# A nanobody interface with bacterial acylphosphatase

The target is a bacterial acylphosphatase.

Target sequence: MERLAVRFTGLVQGVGFRMTAQAVAKDLRLTGWVRNEADGSVLMHVQGPPEVLARCLEQIPRKTFGRVDNAQSSPLPVERDETGFEIRH

Starting nanobody, numbered sequentially along the chain: QVQLVESGGGLVQAGGSLRLSCAASGAPLILLTMTWFRQAPGKEREFVAAVALGFGKPTYLPSVKGRFTISRDNAKNTVYLQMSSLKPEDTAVYYCGGSRNWGAVGESSPDYWGQGTQVTVSS

Backbone model:
């Protein structure tokens, strides 16, 4: 069980990116949230088994109507008892 | 902290084969972009091969495509470079790199570097 903060940059706001991220994460039964940031990036916190996290991070760029130019991850402490994957505002 | 340790280098005659290994610790390797670079004496370090996060397709330097194969064993947290049909111009120190940066294509600058392993190809 791992938790990541992932910051996506590119054409990622105003293109339904957060909905794409949520749909992929829910299909994979991952937990966390995704939020637009003031600098134009999208921040995602996502938690699950490493292999499933890797699938999620591969699928989001393929399925978005936008364009991911870069993604940077950082490890986070696992959140106990987290359920669902929400879009935050 | 992520650490990378290369092994498997050595002296080999032209046309021969070697398999390089890069053992990772401190992070699941599947969550990293893994890259091999090489540096010959007096030259700039050059990209050799990469495999992206998860199940991404490998990318290769054109001059090694078809001769080198990058692969991973996630159970051993190890990435490999299988080198075949080796040529004297493949002589270099080979470095393993790991990155938490992906998404954009091409040679990303690794966040983590191994110490390097020498490959020498004799004519």
């Amino acid at each position: 069980m791992e938790r990541l903060a992932v910051r996506f940059t590119g054409l990622v706001q105003g293109v339904g990116f957060r909905m794409t991220a949520q749909a992929v994460a829910k299909d994979l039964r991952l937990t966390g949230w995704v939020r637009n940031e003031a600098d134009g990036s999208v921040l995602m916190h996502v938690q699950g088994p490493p292999e499933v996290l890797a699938r999620c991070l591969e699928q989001i760029p393929r399925k978005t109507f936008g364009r991911v130019d870069n993604a940077q991850s950082s490890p986070l402490p696992v959140e106990r008892d987290e359920t669902g994957f929400e879009i935050r505002h | 902290q992520v650490q990378l340790v290369e092994s498997g280098g050595g002296l080999v005659q032209a046309g021969g084969s070697l398999r390089l290994s890069c053992a990772a610790s401190g992070a699941p390797l599947i969550l990293l972009t893994m890259t091999w670079f090489r540096q010959a004496p007096g030259k700039e370090r050059e990209f050799v091969a990469a495999v992206a996060l998860g199940f991404g397709k490998p990318t290769y330097l054109p001059s090694v495509k078809g001769r080198f194969t990058i692969s991973r064993d996630n159970a051993k947290n190890t990435v490999y470079l299988q080198m075949s049909s080796l040529k004297p111009e493949d002589t270099a120190v080979y470095y393993c790199g790991g990155s938490r940066n992906w998404g954009a294509v091409g040679e990303s600058s690794p966040d983590y570097w191994g110490q390097g392993t020498q490959v020498t190809v004799s004519s």

All structures and effects on binding described here are computational estimates, and none has been tested by experiment.

## CDR1 and CDR3 at the target's helix and strands

The first design, L31V/G56A/R100M, sharply reduces predicted binding relative to the starting nanobody. Originally, the binder's L31 rests against the target's L4, P50 and A54, R100 hydrogen-bonds through its backbone to the target's strand at S73, and G56 has no steady contact. A shorter valine may underfill the leucine's hydrophobic site, but the variant cannot be placed reliably, so the cause is uncertain.

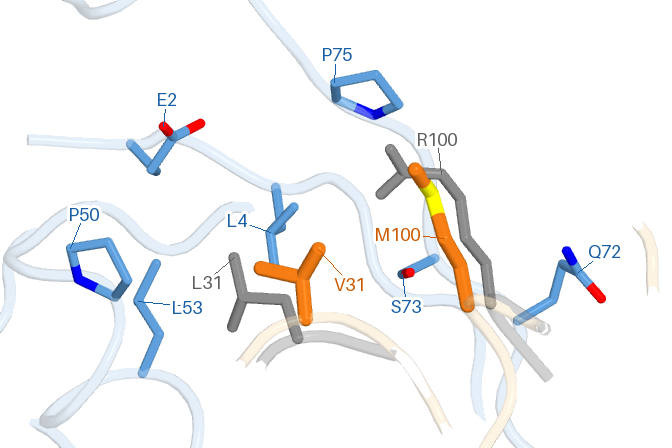
L31V and R100M laid onto the earlier pose near target L4, P50 and S73, with old side chains gray, new ones orange and target residues blue. These views use one predicted model apiece and draw its polar contacts as dashes; a bond that most other predictions lack is treated as absent in the text.

L31E/N101Y also falls far below the starting design in silico, again without a dependable pose. One swap brings a charge to a nonpolar site, and the other removes the amide that hydrogen-bonds to the target's N70 and Q72. Either could be costly.

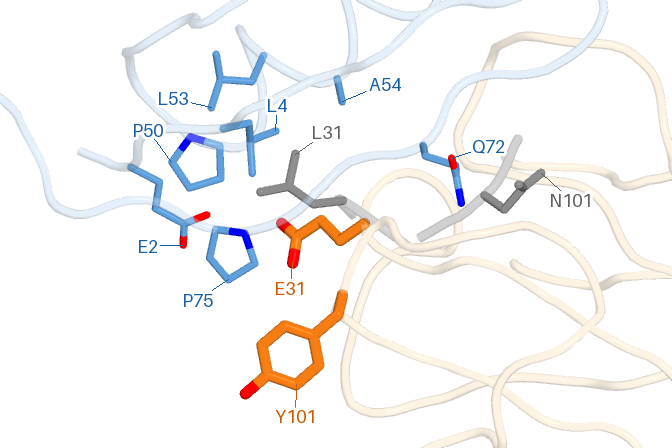
L31E and N101Y with target L4, P50, A54 and Q72.

With G103N, computed binding goes up. The CDR3 glycine only grazes the target's D69, whereas asparagine lies against its N70, probably adding useful surface along this polar strand. This design becomes the current lead.

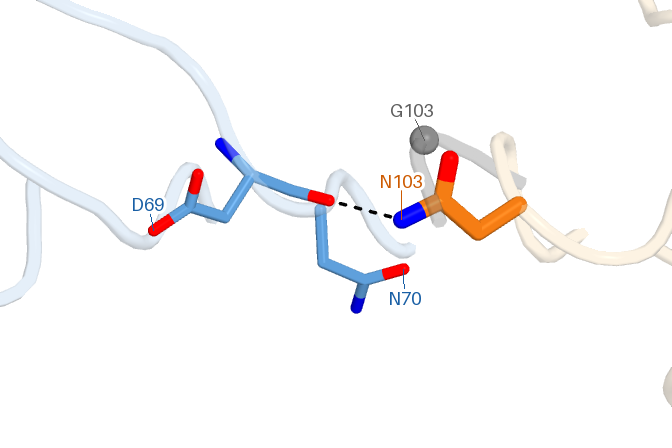
G103N beside target D69 and N70, with the old binder laid onto the new pose.

## CDR2 and the neighbouring loops

G54A is predicted to be harmful. Position 54, in CDR2, moves from brushing the target's A54 to brushing its L57 and E58. The binder's L53 picks up the target's A54, while L31 loses the target's E2, suggesting that the extra methyl group shifts the fit without adding much contact.

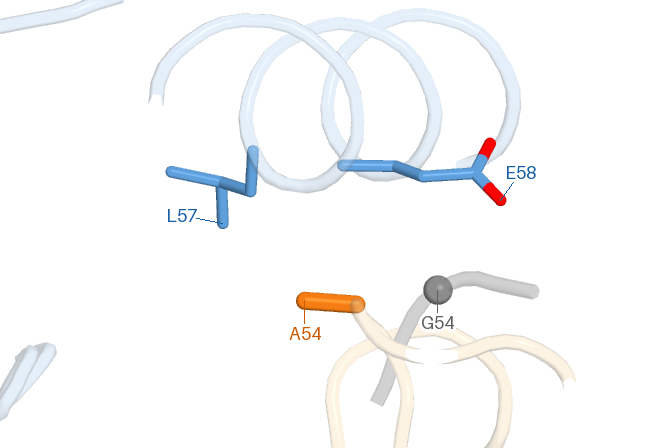
G54A near target L57 and E58, with the old binder laid onto the new pose.

The modelled interface deteriorates with L29I/F55L/R100Y. Position 29 has no steady contact in either form, and tyrosine at 100 reproduces arginine's contacts with the target's S73 and P75. The visible loss is at 55, where phenylalanine lies on the target's helix at A54, R55 and E58 and leucine does not, although that swap is not tested alone.

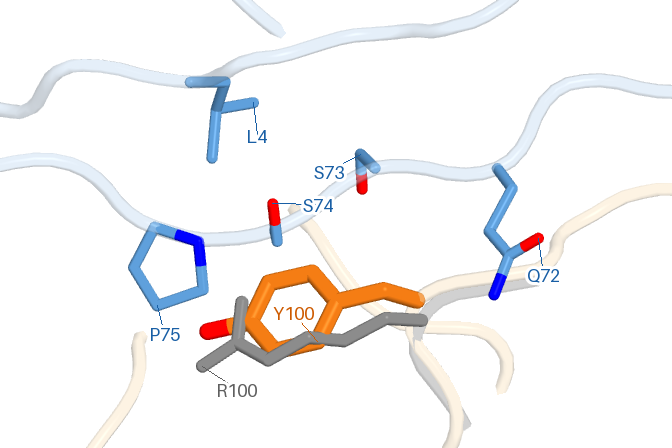
R100Y with target L4, S73 and P75.

I30V underperforms the current lead in silico. In CDR1, isoleucine covers the target's P50 and A54, while valine, one carbon smaller, reaches only P50. That lost packing plausibly explains the decline.

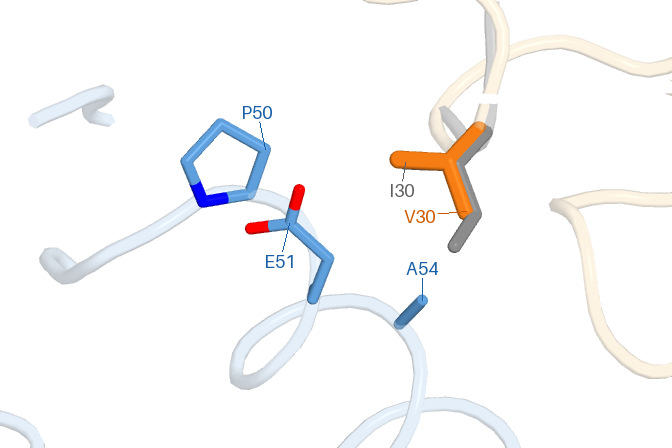
I30V with target P50, E51 and A54.

A52S/G54A/R100W leaves predicted binding about unchanged, and the current lead stands. Tryptophan at 100 keeps the backbone pairing with the target's S73 and extends to its L4, and the binder's N103 gains a backbone hydrogen bond to N70. Neither S52 nor A54 of the binder makes steady contact. Since G54A alone is unfavorable, it may be cancelling a gain from the other swaps.

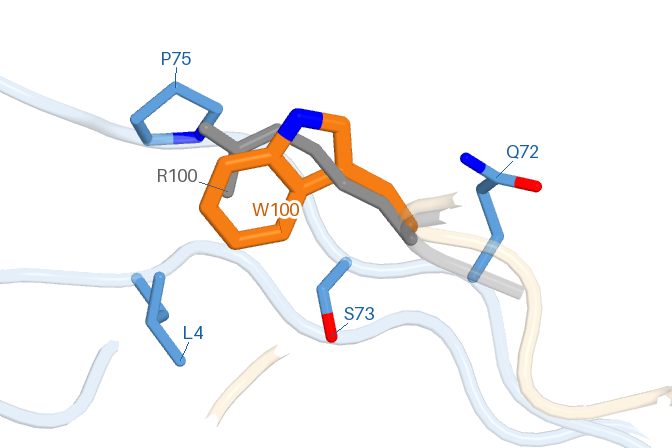
R100W with target L4, S73 and P75, in the A52S/G54A/R100W design.

Predicted binding is improved by L53P/K57T/R100W. Tryptophan again reaches the target's L4, and N103 again bonds to N70. At binder position 53, packing on the target's L57 gives way to light contact along the helix, while position 57 stays off the interface. The broad indole ring is a plausible source of the gain, though this design cannot separate the swaps. All three pass into the current lead.

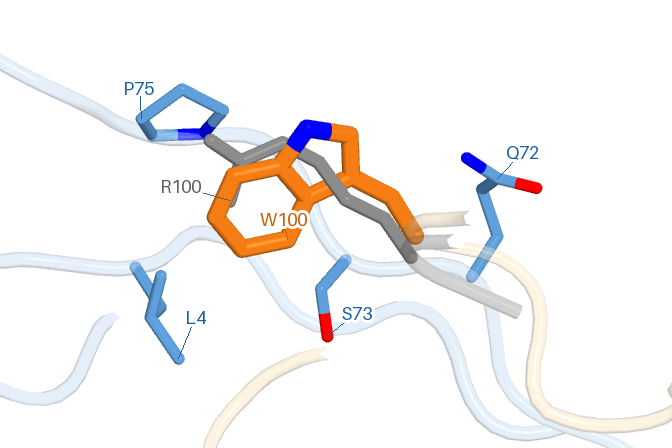
R100W with target L4, S73 and P75, in the L53P/K57T/R100W design.

## Around the target's P50 and its helix

Computed binding goes down steeply with I30L/L31Q, and no reliable pose emerges. In the current lead, the binder's I30 and L31 together cover the target's E2, L4, P50, E51, L53 and A54. A polar glutamine probably suits the hydrophobic centre of this patch poorly, but the altered branching at 30 may also contribute.

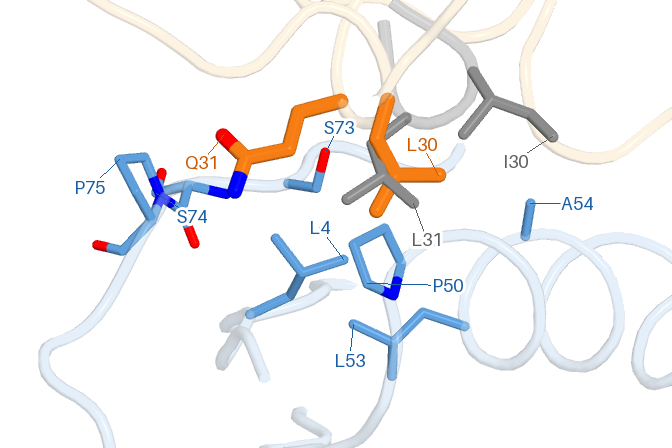
I30L and L31Q with target L4, P50, L53 and A54.

I30E/G54Y is predicted to be very harmful. Glutamate still rests on the target's P50 and A54 but sits close to E51, where like charges would repel. Tyrosine packs against the target's L57 and E58, which glycine only skims. Although W100 adds a backbone hydrogen bond to S73, N101 loses its bond to N70 and W102 loses the target's F8 and P61, suggesting that CDR3 is unsettled.

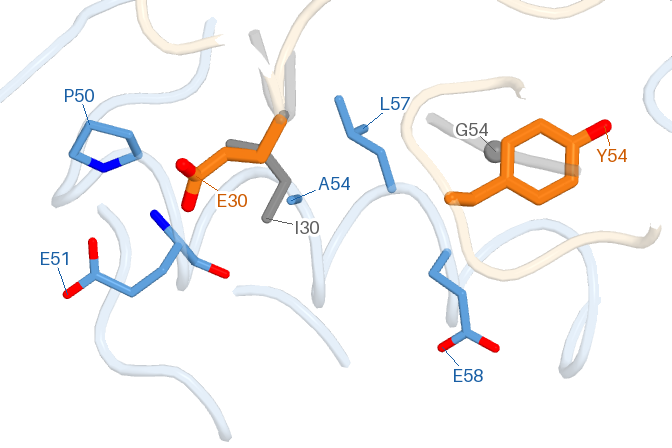
I30E and G54Y with target P50, E51, L57 and E58.

The modelled interface also deteriorates badly with I30F/G54D, which cannot be positioned with confidence. Phenylalanine may be too bulky for the isoleucine's place on the helix, and aspartate would bring negative charge near the target's E58. Both explanations remain conjecture.

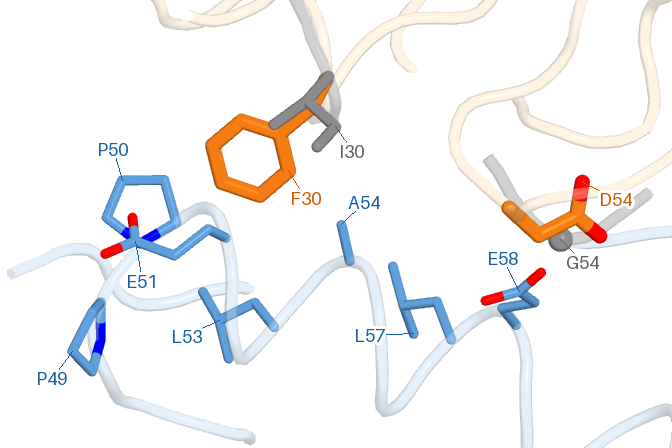
I30F and G54D laid onto the earlier pose near target P50, E51, A54 and E58.

P28S/A52S outperforms the current lead in silico and replaces it. Proline at 28 simply packs against the target's E2 and P50, whereas serine keeps P50 and hydrogen-bonds to E2. The binder's N103 adds hydrogen bonds to the target's N70 and the backbone of D69, while L31 loses touch with E2. S52 makes no steady contact, so the hydroxyl at 28 is the more direct explanation, but an indirect effect of S52 is possible.

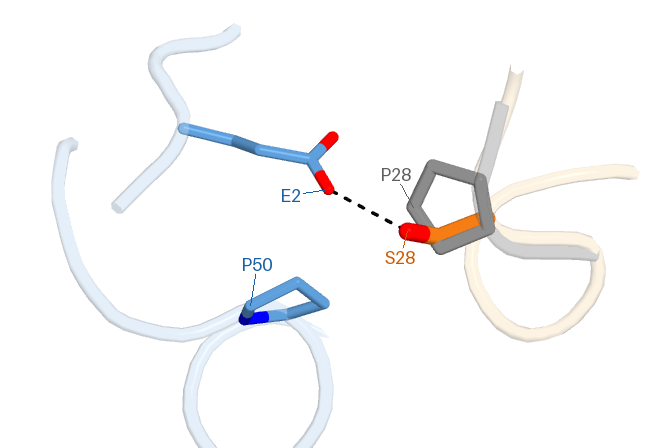
P28S with target E2 and P50.

## CDR3 and its neighbours across the strands

On this background, G54A strongly reduces predicted binding. Alanine still only brushes the target's L57 and E58, and no longer reaches P61. The binder's I30 gains the target's E51, but W100 loses L4 and N103 loses its hydrogen bonds to N70. Glycine's small size or backbone freedom may let the loops settle against the target together.

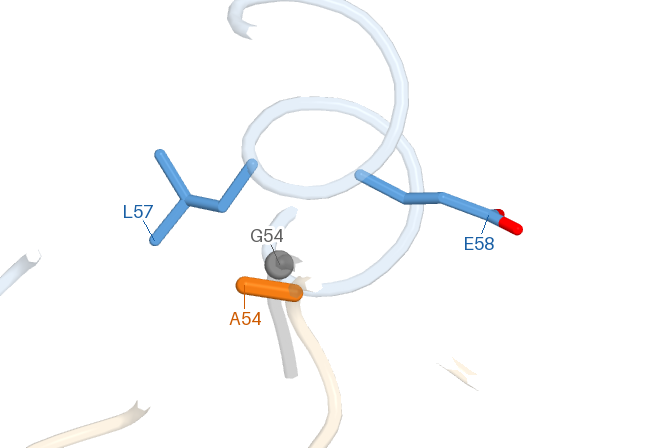
G54A with target L57 and E58.

Reverting position 100 with W100R sends computed binding down sharply. Arginine retains the backbone pairing with the target's S73 and the contact with P75, but misses L4. The binder's N101 also loses its bond to Q72, and W102 its contact with F8. This single swap isolates the value of tryptophan, whose ring probably covers L4 and steadies the adjoining residues.

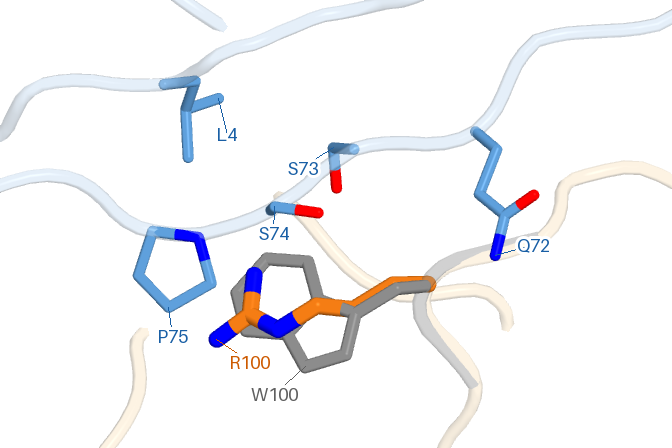
W100R with target L4, S73 and P75.

G54A/S109D underperforms the current lead by a wide margin. Position 109, in CDR3, has no steady contact before or after. As with G54A alone, I30 gains the target's E51 while N103 loses hydrogen bonding, here to D69 and N70, and W102 also loses the target's P61. The alanine could account for the decline, and aspartate does not rescue it.

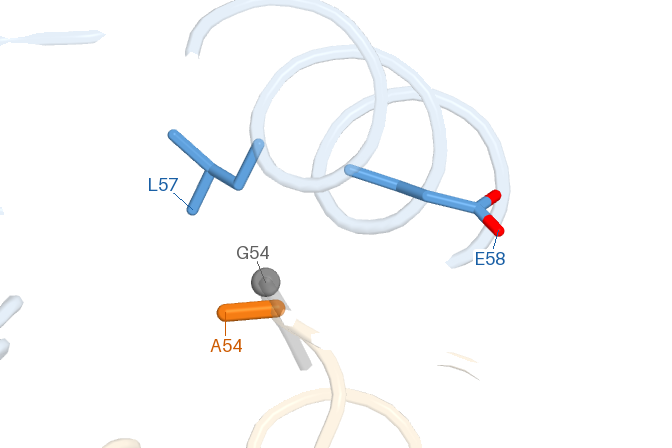
G54A with target L57 and E58, in the G54A/S109D design.

Predicted binding is greatly reduced by W100F/N101D, which yields no trustworthy pose. Phenylalanine offers a smaller ring to the target's L4 and P75. Aspartate lacks the donor group of the asparagine that bonds to the target's N70 and Q72. Their separate effects are unknown.

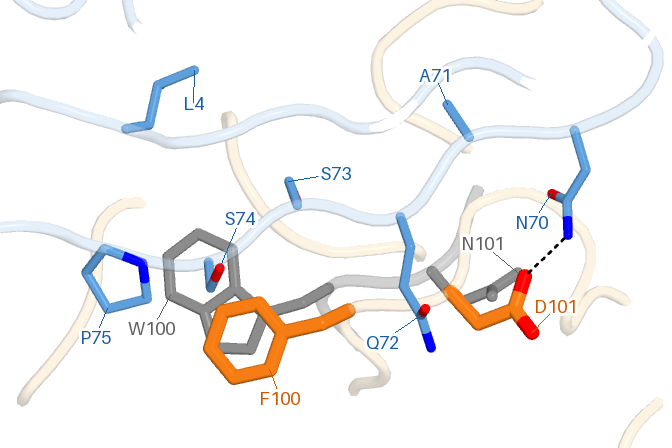
W100F and N101D with target L4, N70, Q72 and P75.

With L31Y/W100Y, the modelled interface deteriorates markedly. Y31 keeps the target's L4 and hydrogen-bonds to E2 and S73, but abandons P50, L53 and A54 for P75. Y100 keeps the S73 backbone pairing but loses L4. Other contacts rearrange: the binder's W102 gains a bond to S73, while S28 loses P50 and N101 loses Q72. The new polar contacts apparently cannot replace the original hydrophobic fit.

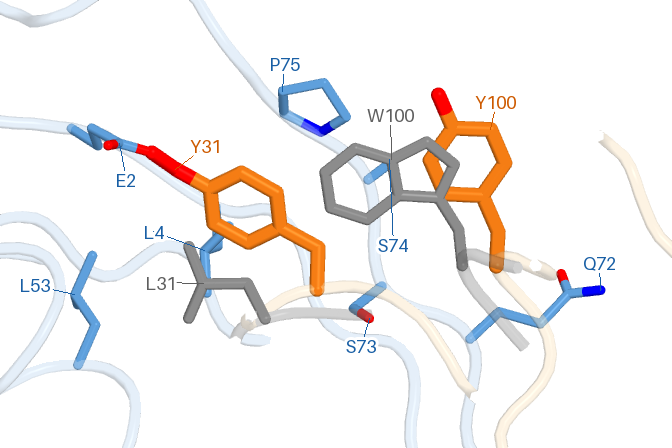
L31Y and W100Y with target E2, L4, S73 and P75.

Computed binding goes down with I30V/F55G/W102L. Valine again misses the target's A54, and glycine at 55 trades faint contacts with V68 to N70 for one with E58. Leucine at 102 keeps the target's L57 and the backbone pairing with A71, but cannot span F8, P61 and V68 as tryptophan does. The binder's S28 and W100 also lose contacts, despite gains at P53 and N103. Because I30V is unfavorable alone, the decline cannot be assigned wholly to W102L.

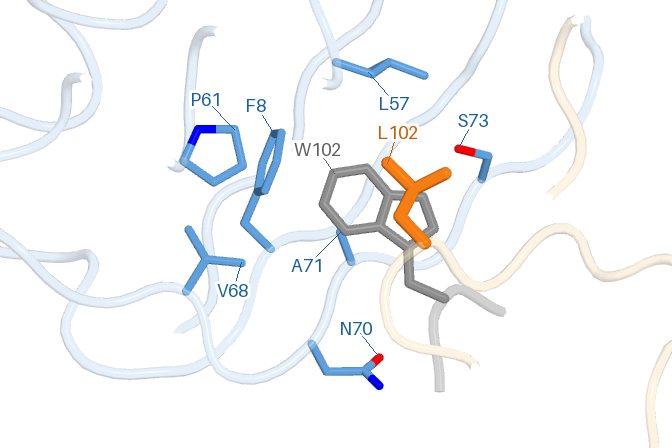
W102L with target F8, L57, P61, V68 and A71.

## The complex as a whole

The best design overall carries P28S/A52S/L53P/K57T/R100W/G103N. Its predicted binding is far better than that of the starting nanobody, and its interface is modelled with confidence.

Final sequence: QVQLVESGGGLVQAGGSLRLSCAASGASLILLTMTWFRQAPGKEREFVAAVSPGFGTPTYLPSVKGRFTISRDNAKNTVYLQMSSLKPEDTAVYYCGGSWNWNAVGESSPDYWGQGTQVTVSS

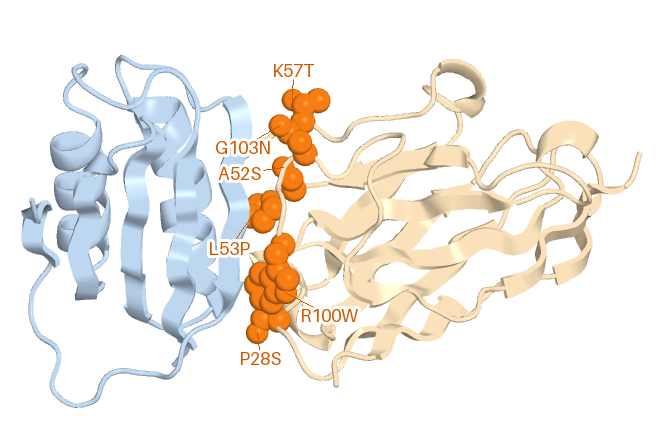
The final complex, with the target pale blue, the binder pale orange and side chains that differ from the start as orange spheres.

The predictions favor a CDR3 that pairs its backbone with the target's strand at A71 and S73 and presents large aromatic side chains: tryptophan at 100 for the target's L4 and P75, and probably tryptophan at 102 for its F8, L57, P61 and V68. Asparagines at 101 and 103 supply neutral hydrogen-bonding groups for the target's D69, N70 and Q72. In CDR1, the models prefer isoleucine at 30 and leucine at 31 on the hydrophobic patch around the target's P50 and A54, with a small hydroxyl at 28 facing E2.

The predictions argue against adding a side chain at the binder's G54, shortening I30 or replacing W100 with arginine. On the less direct evidence of combined swaps, they also discourage polar or bulky replacements for L31 and acidic residues near the target's E51 and E58.